# A nanobody interface with 4,4'-diaponeurosporenoate glycosyltransferase

The target is bacterial 4,4'-diaponeurosporenoate glycosyltransferase.

Target sequence: MSNSTRFDLSVIIPARNEAALIGRTLDAVLASIADLHTFDPHTNVEVFVIDDASSDQTREIVYRYTEHHGVRLLVCKHSKAASARNIGVRVTSGRVLVFVDADTLMAPHTLRAIKQHCDVQGHQAGITRLVSLEGGLRAWAWWTFWEHVRRLPVPRAKAMPALMFCTRDAFEQFGPFDENVRIGEEWPILARVYHAHPHLFIYDRTIPAQTSSRRMELQPWGYARTLLKYVWAILHVSGRIEYTDRLRHTSHHGKEPT

Starting nanobody, numbered sequentially: QVQLVESGGGLVQPGGSLRLSCAASGFIFSYDIFGWFRQDPGKEREFVAALFERFGYTAYADSVKGRFTISRDNAKNTLYLQMNNPKPEDTAVYYCARRTLVGRGGPNRLEYYWGQGTQVTVSS

All structures and changes in binding described here are computed predictions, and none is confirmed by measurement.

## CDR1 and the middle of CDR3

The first design is Tyr31Ile+Gly103Ser. The binder's Tyr31 lies against target Asp27 and hydrogen-bonds to it, while Gly103 grazes target His68 and His69. The variant is predicted to rank above the starting binder and becomes the baseline. Ile31 has no steady contact, but Ser103 meets His69 and forms a backbone hydrogen bond with His68. The pose shifts, and the binder's Arg54 gains a salt bridge to Asp27, which may compensate for the lost tyrosine.

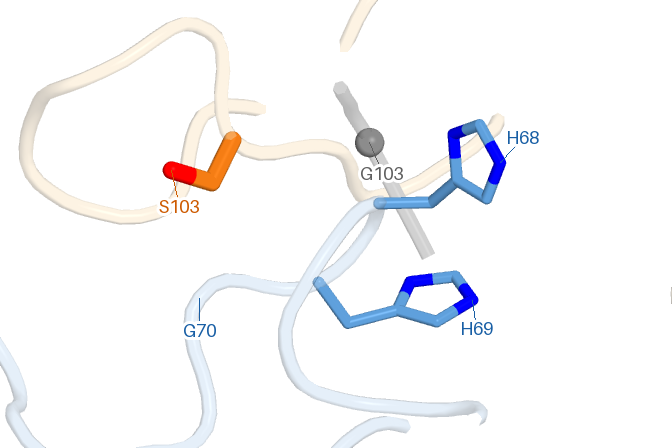
Gly103Ser near target His68, His69 and Gly70, with the old binder laid onto the new pose (old side chain gray, new orange, target blue). Here and below, any dashes link polar atoms that lie close in one sampled model; some don't hold up in repeat predictions, and the text doesn't count them.

In Leu101Ile+Val102Asp, Leu101 starts against target Leu30 and Ile33, its backbone bonded to His69, and Val102 skims target His68. Once these replacements are made, the modelled interaction is undermined. Ile101 retains only Leu30, and Asp102 remains peripheral. Branching nearer the backbone may fit this hydrophobic patch less well.

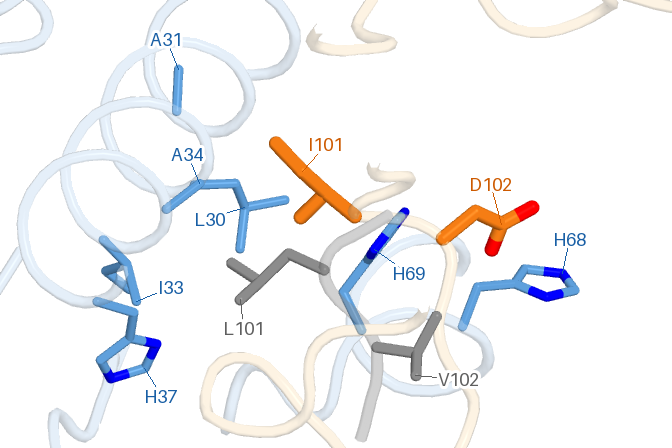
Leu101Ile+Val102Asp near target Leu30, Ile33, His68 and His69.

Arg54Phe+Ser103Leu+Pro107Ala alters the salt bridge to target Asp27, the serine beside target His68 and His69, and a proline resting on target Thr5, Phe7 and Asn44. Predicted binding comes out far weaker than for the baseline. No reliable pose emerges, although losing the charge pair is one plausible cost.

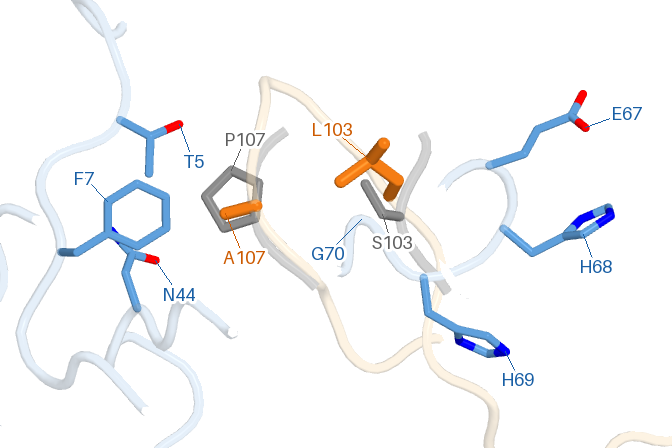
Ser103Leu+Pro107Ala near target Thr5, Phe7, Asn44, His68 and His69.

## CDR2 and the later residues of CDR3

Phe52Lys+Tyr57Pro+Pro107His+Leu110Tyr changes that proline and three neighbours of the target helix around Ala34. Phe52 covers target Ala31, Ala34, Asp35 and Pro108, and Leu110 meets Ala34 and His37. Tyr57 hydrogen-bonds to target Asp35 and Arg112 and lies against Pro108 and His109. This binder forms a much weaker computed interaction than the baseline. Its placement is uncertain, but lysine probably suits the alanine surface poorly, and proline cannot supply tyrosine's hydrogen bonds.

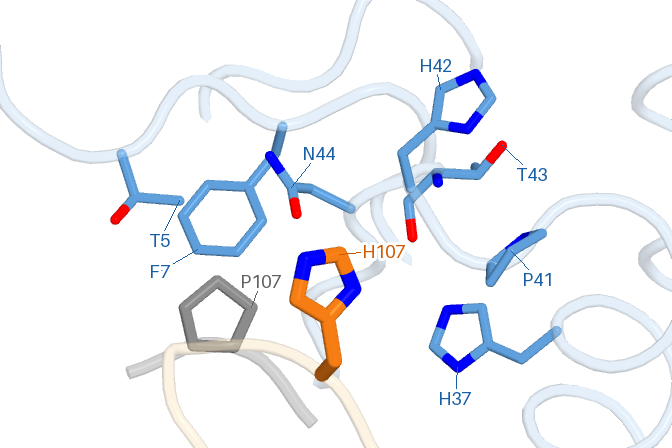
Pro107His near target Thr5, Phe7, His37 and Asn44.

Phe52Leu+Phe55Ala+Leu110Gly shrinks two of the same side chains, along with Phe55, which covers target Ala28, Ala31 and Pro108. The binder likely ranks far below the baseline. The model cannot position it with confidence, perhaps because so much nonpolar surface is removed.

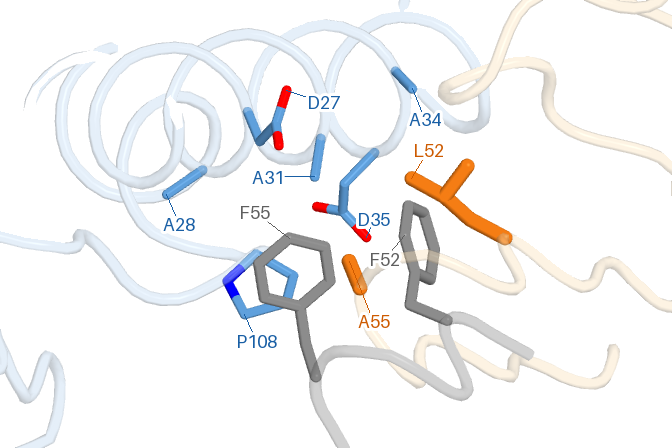
Phe52Leu+Phe55Ala near target Ala28, Ala31, Ala34 and Pro108.

Ser30Gly+Phe55Trp+Pro107Arg+Asn108Tyr revisits Phe55 and Pro107, with their contacts as above. The binder's Ser30 has no steady partner, and Asn108 bonds to the backbone of target His69. The predicted interaction is strengthened, and this design becomes the baseline. Tyr108 keeps that bond, adds one from its backbone to target His37, and fits among target Leu30, Ile33, Val45, Val47 and His69. Trp55 extends to target Asp27, Arg107 hydrogen-bonds to Asn44, and Gly30 brushes His69. Filling a hydrophobic pocket is an attractive explanation, though no replacement is isolated.

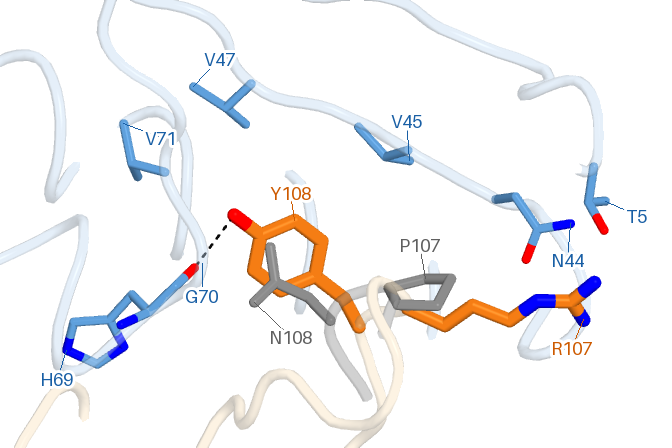
Asn108Tyr+Pro107Arg near target Asn44, Val45, Val47 and His69.

## Around binder positions 57 and 108

Arg107Asp+Tyr108Gly+Arg109Gln replaces the arginine bonded to target Asn44, the pocket tyrosine and an arginine grazing target His37. Computed binding comes out much weaker than for the baseline. No dependable pose is found, and glycine would presumably leave the pocket empty.

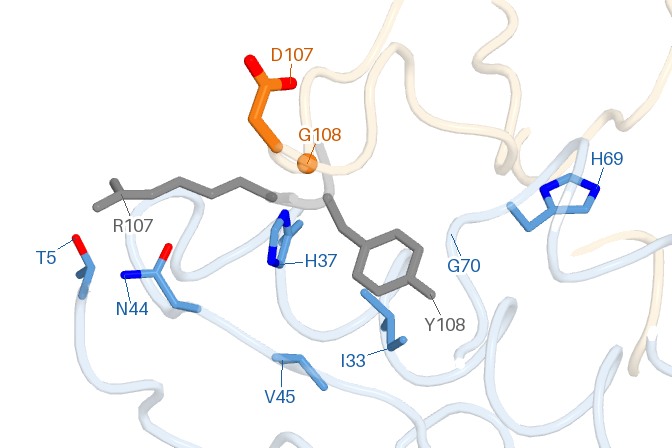
Tyr108Gly+Arg107Asp near target Ile33, Asn44, Val45 and His69, with the variant laid onto the earlier pose.

Tyr57Val+Arg107Val exchanges the side chains bonded to target Asp35 and Arg112, and to Asn44, respectively. The resulting interaction is predicted to be far weaker than the baseline's. Val57 loses steady contact and Val107 only skims Asn44. Valine appears too short, and its side chain cannot hydrogen-bond.

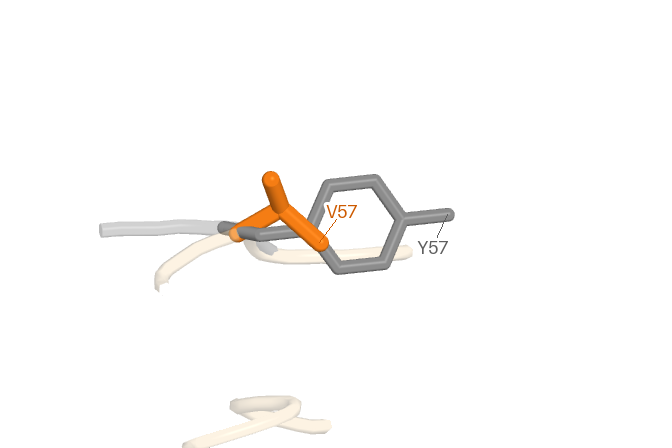
Tyr57Val, with the old binder laid onto the new pose and no target residue close enough to draw.

Ile31Met+Tyr57Asp+Tyr108Phe changes both tyrosines and Ile31, which now touches target Leu30. The binder likely ranks well below the baseline, and its pose is unresolved. Asp57 could repel target Asp35, while Phe108 lacks the hydroxyl that probably bonds to the backbone of target His69.

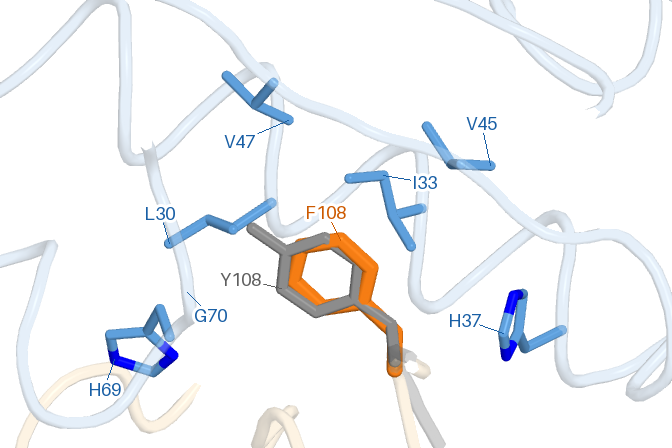
Tyr108Phe near target Leu30, Ile33, Val45, Val47 and His69.

Ile28Ser+Arg104Thr replaces two binder residues without steady target contacts. The modelled interaction is severely undermined. Neither new residue engages the target, yet Tyr57 loses its hold on target Asp35 and Phe52 leaves Ala34. Local contacts do not explain this, although altered loop shape might.

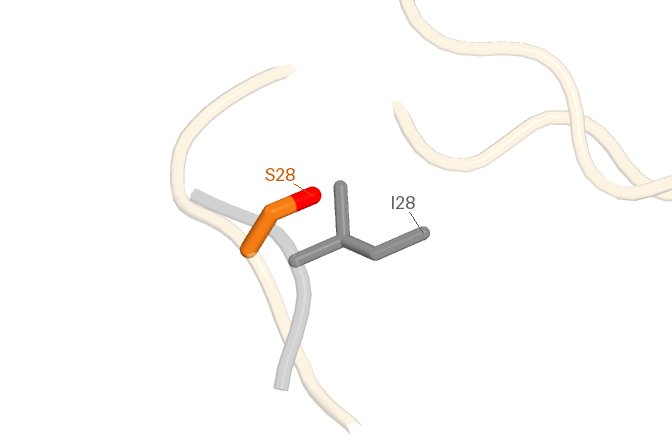
Ile28Ser, with no target residue close enough to draw.

Ile31Val+Arg54Asn+Tyr57His+Tyr108Val shortens the residues facing target Leu30, Asp27, Asp35 and the pocket, respectively. Predicted binding comes out far weaker than for the baseline. No convincing complex forms in the model, plausibly because the salt bridge and both tyrosines disappear together.

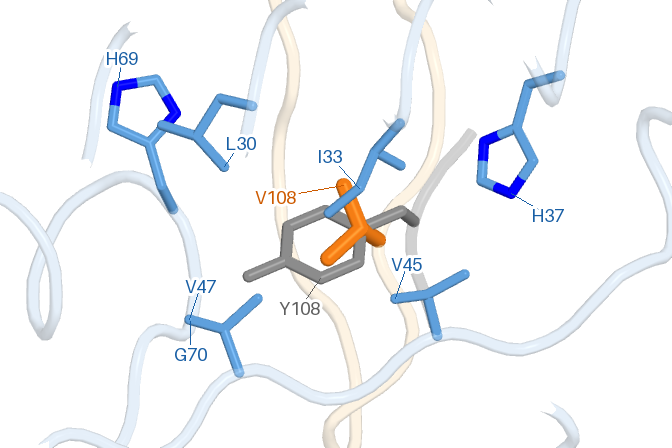
Tyr108Val near target Leu30, Ile33, Val45 and Val47.

## The target surface from Leu30 to Phe39

In Ala59Leu+Leu101Phe+Leu110His, Ala59 initially touches target Phe39, Leu101 spans Leu30, Ile33 and Ala34, and Leu110 meets Ala34 and His37. The computed interaction is much weaker than the baseline's. Leu59 adds target Thr38 and His110 bonds to His37, but Phe101 loses Ala34, Trp55 leaves Ala28, and Tyr108 loses its backbone bond to His37. The bulkier residues may displace their neighbours.

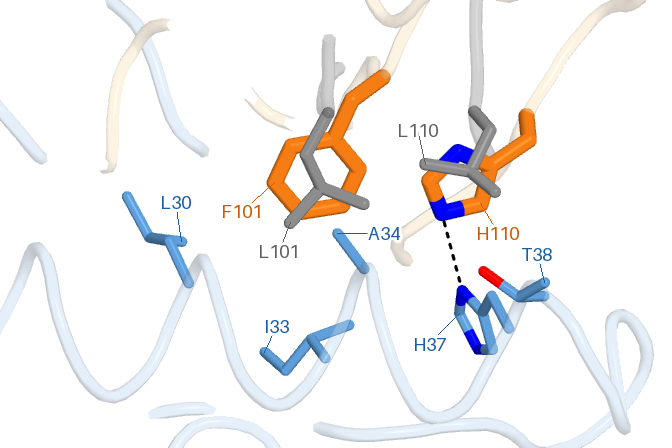
Leu101Phe+Leu110His near target Leu30, Ile33, Ala34 and His37.

Ile33Val+Glu53Pro+Arg99Met changes a binder isoleucine grazing target Ala34, a glutamate without steady contact and an arginine hydrogen-bonded to target Thr38. The binder likely ranks above the baseline and takes its place. Val33 and Met99 only brush Ala34 and Thr38, and Pro53 has no steady partner. However, Leu110 gains Thr38, and Tyr108 bonds to the backbone of target Gly70. The benefit may therefore be indirect, through better seating of these residues.

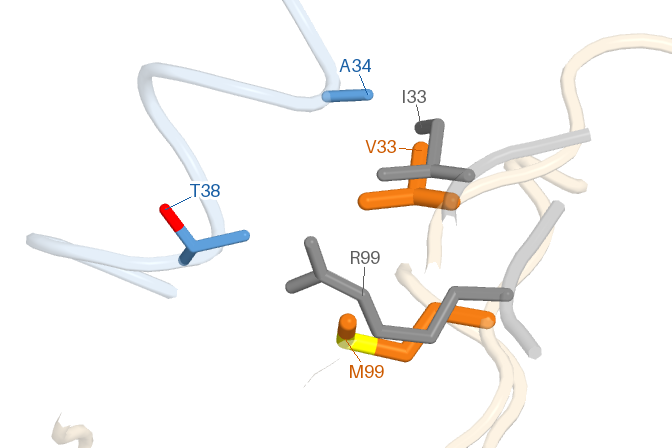
Arg99Met+Ile33Val near target Ala34 and Thr38.

## The pocket and its surroundings

Tyr57Arg+Tyr108Trp replaces the tyrosine bridging target Asp35 and Arg112 and the one bonded to the backbone of His69 and Gly70. The predicted interaction is greatly undermined, with no trustworthy pose. Arg57 might repel Arg112, and tryptophan may not reproduce tyrosine's fit or hydrogen bonds.

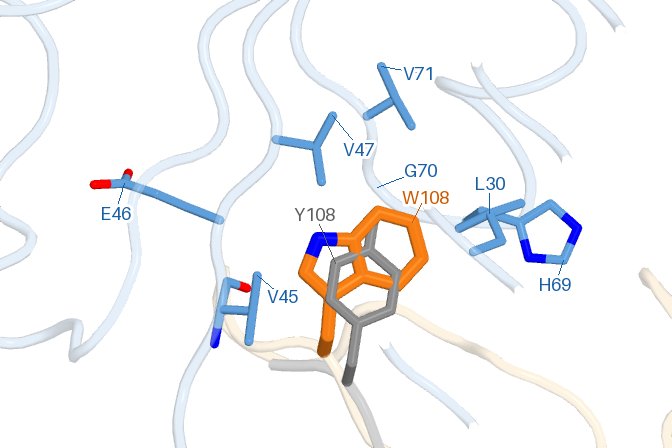
Tyr108Trp near target Leu30, Val45, Val47, His69 and Gly70.

Ala59Met+Arg107Lys+Leu110Phe alters the alanine on target Phe39, the arginine now touching Asn44 and bonded to the backbone of Ser4, and the leucine on Ala34, His37 and Thr38. Modelled binding comes out far weaker than for the baseline. Lys107 loses the hydrogen bond and Phe110 loses Thr38. Met59 spreads onto target Asp35 and Thr38, possibly crowding Tyr57, which no longer rests against Asp35 or His109.

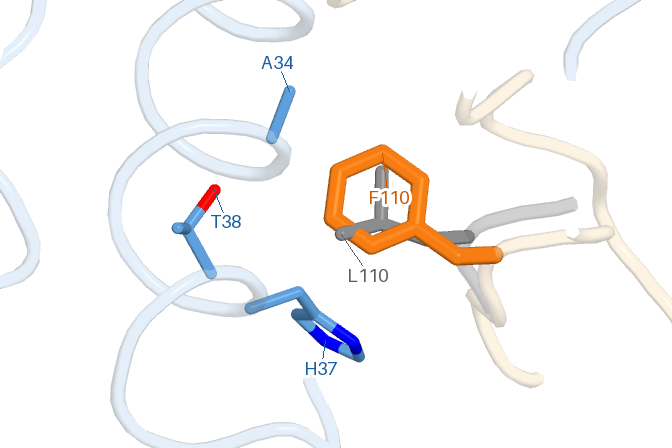
Leu110Phe near target Ala34, His37 and Thr38.

In Phe29Thr+Arg54Lys+Glu111Lys, Phe29 initially touches target His68, Arg54 pairs with Asp27, and Glu111 has no steady partner. The predicted interaction roughly matches that of the baseline, which is retained. Thr29 and Lys111 make no steady contact, but Lys54 preserves the salt bridge, suggesting that either positive side chain can serve.

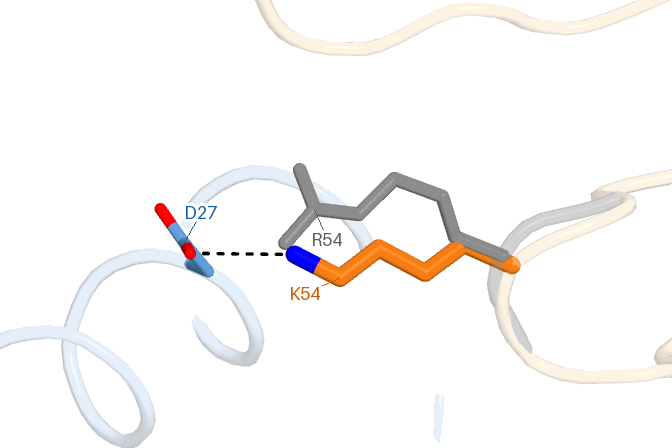
Arg54Lys beside target Asp27.

Tyr108Asp+Arg109Ile+Leu110Trp replaces the pocket tyrosine, the arginine skimming target His37 and the leucine on Ala34, His37 and Thr38. The binder likely ranks far below the baseline. Its position is uncertain, but burying a carboxylate in a hydrophobic pocket is probably costly, and tryptophan may crowd the helix.

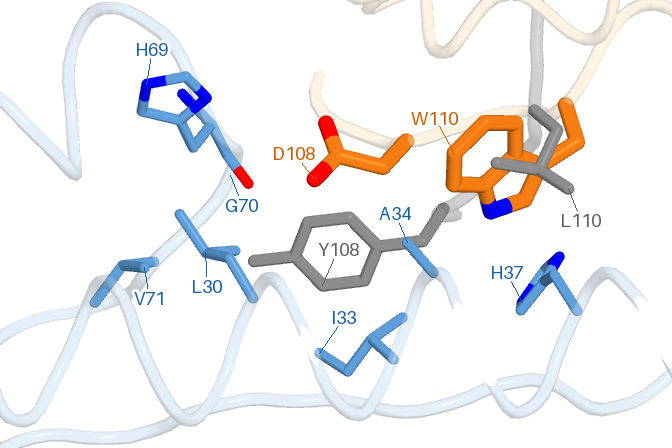
Tyr108Asp+Leu110Trp near target Leu30, Ile33, Ala34, His37 and His69.

## The final interface

The best design combines Ser30Gly+Tyr31Ile+Ile33Val+Glu53Pro+Phe55Trp+Arg99Met+Gly103Ser+Pro107Arg+Asn108Tyr. Its interface is modelled with confidence, and it is predicted to bind far better than the starting nanobody.

Final sequence: QVQLVESGGGLVQPGGSLRLSCAASGFIFGIDVFGWFRQDPGKEREFVAALFPRWGYTAYADSVKGRFTISRDNAKNTLYLQMNNPKPEDTAVYYCARMTLVSRGGRYRLEYYWGQGTQVTVSS

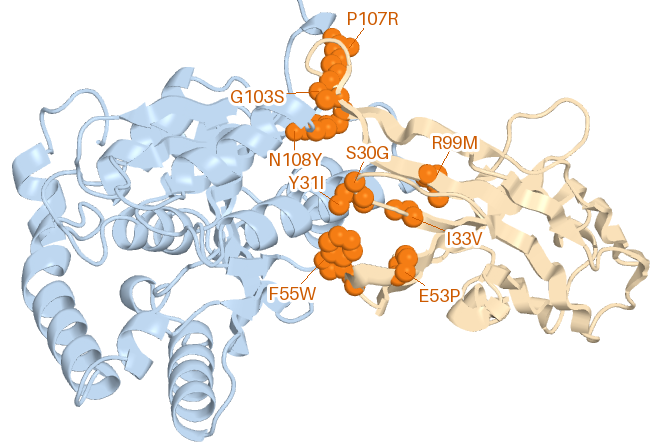
The final complex, with the target pale blue, the binder pale orange and side chains that differ from the start as orange spheres.

The predictions favor two binder tyrosines that combine nonpolar contact with hydrogen bonding. Tyr108 fills the pocket lined by target Leu30, Ile33, Val45 and Val47 and bonds to the backbone of His69 and Gly70, while Tyr57 bridges target Asp35 and Arg112. Every design replacing either tyrosine fares much worse in the model, though always with other changes present.

Between these sites, the target's alanine-rich helix appears to suit aromatic residues at binder positions 52 and 55 and leucines at 101 and 110. The predictions also favor a positive charge at 54, opposite target Asp27, arginine at 107, near target Ser4 and Asn44, and alanine at 59, which shares target Phe39 with the framework's Phe47. They argue against enlarging 59, 101 or 110, stripping the aromatic side chains, or assuming that residues without target contacts, such as Ile28 and Arg104, can be changed freely.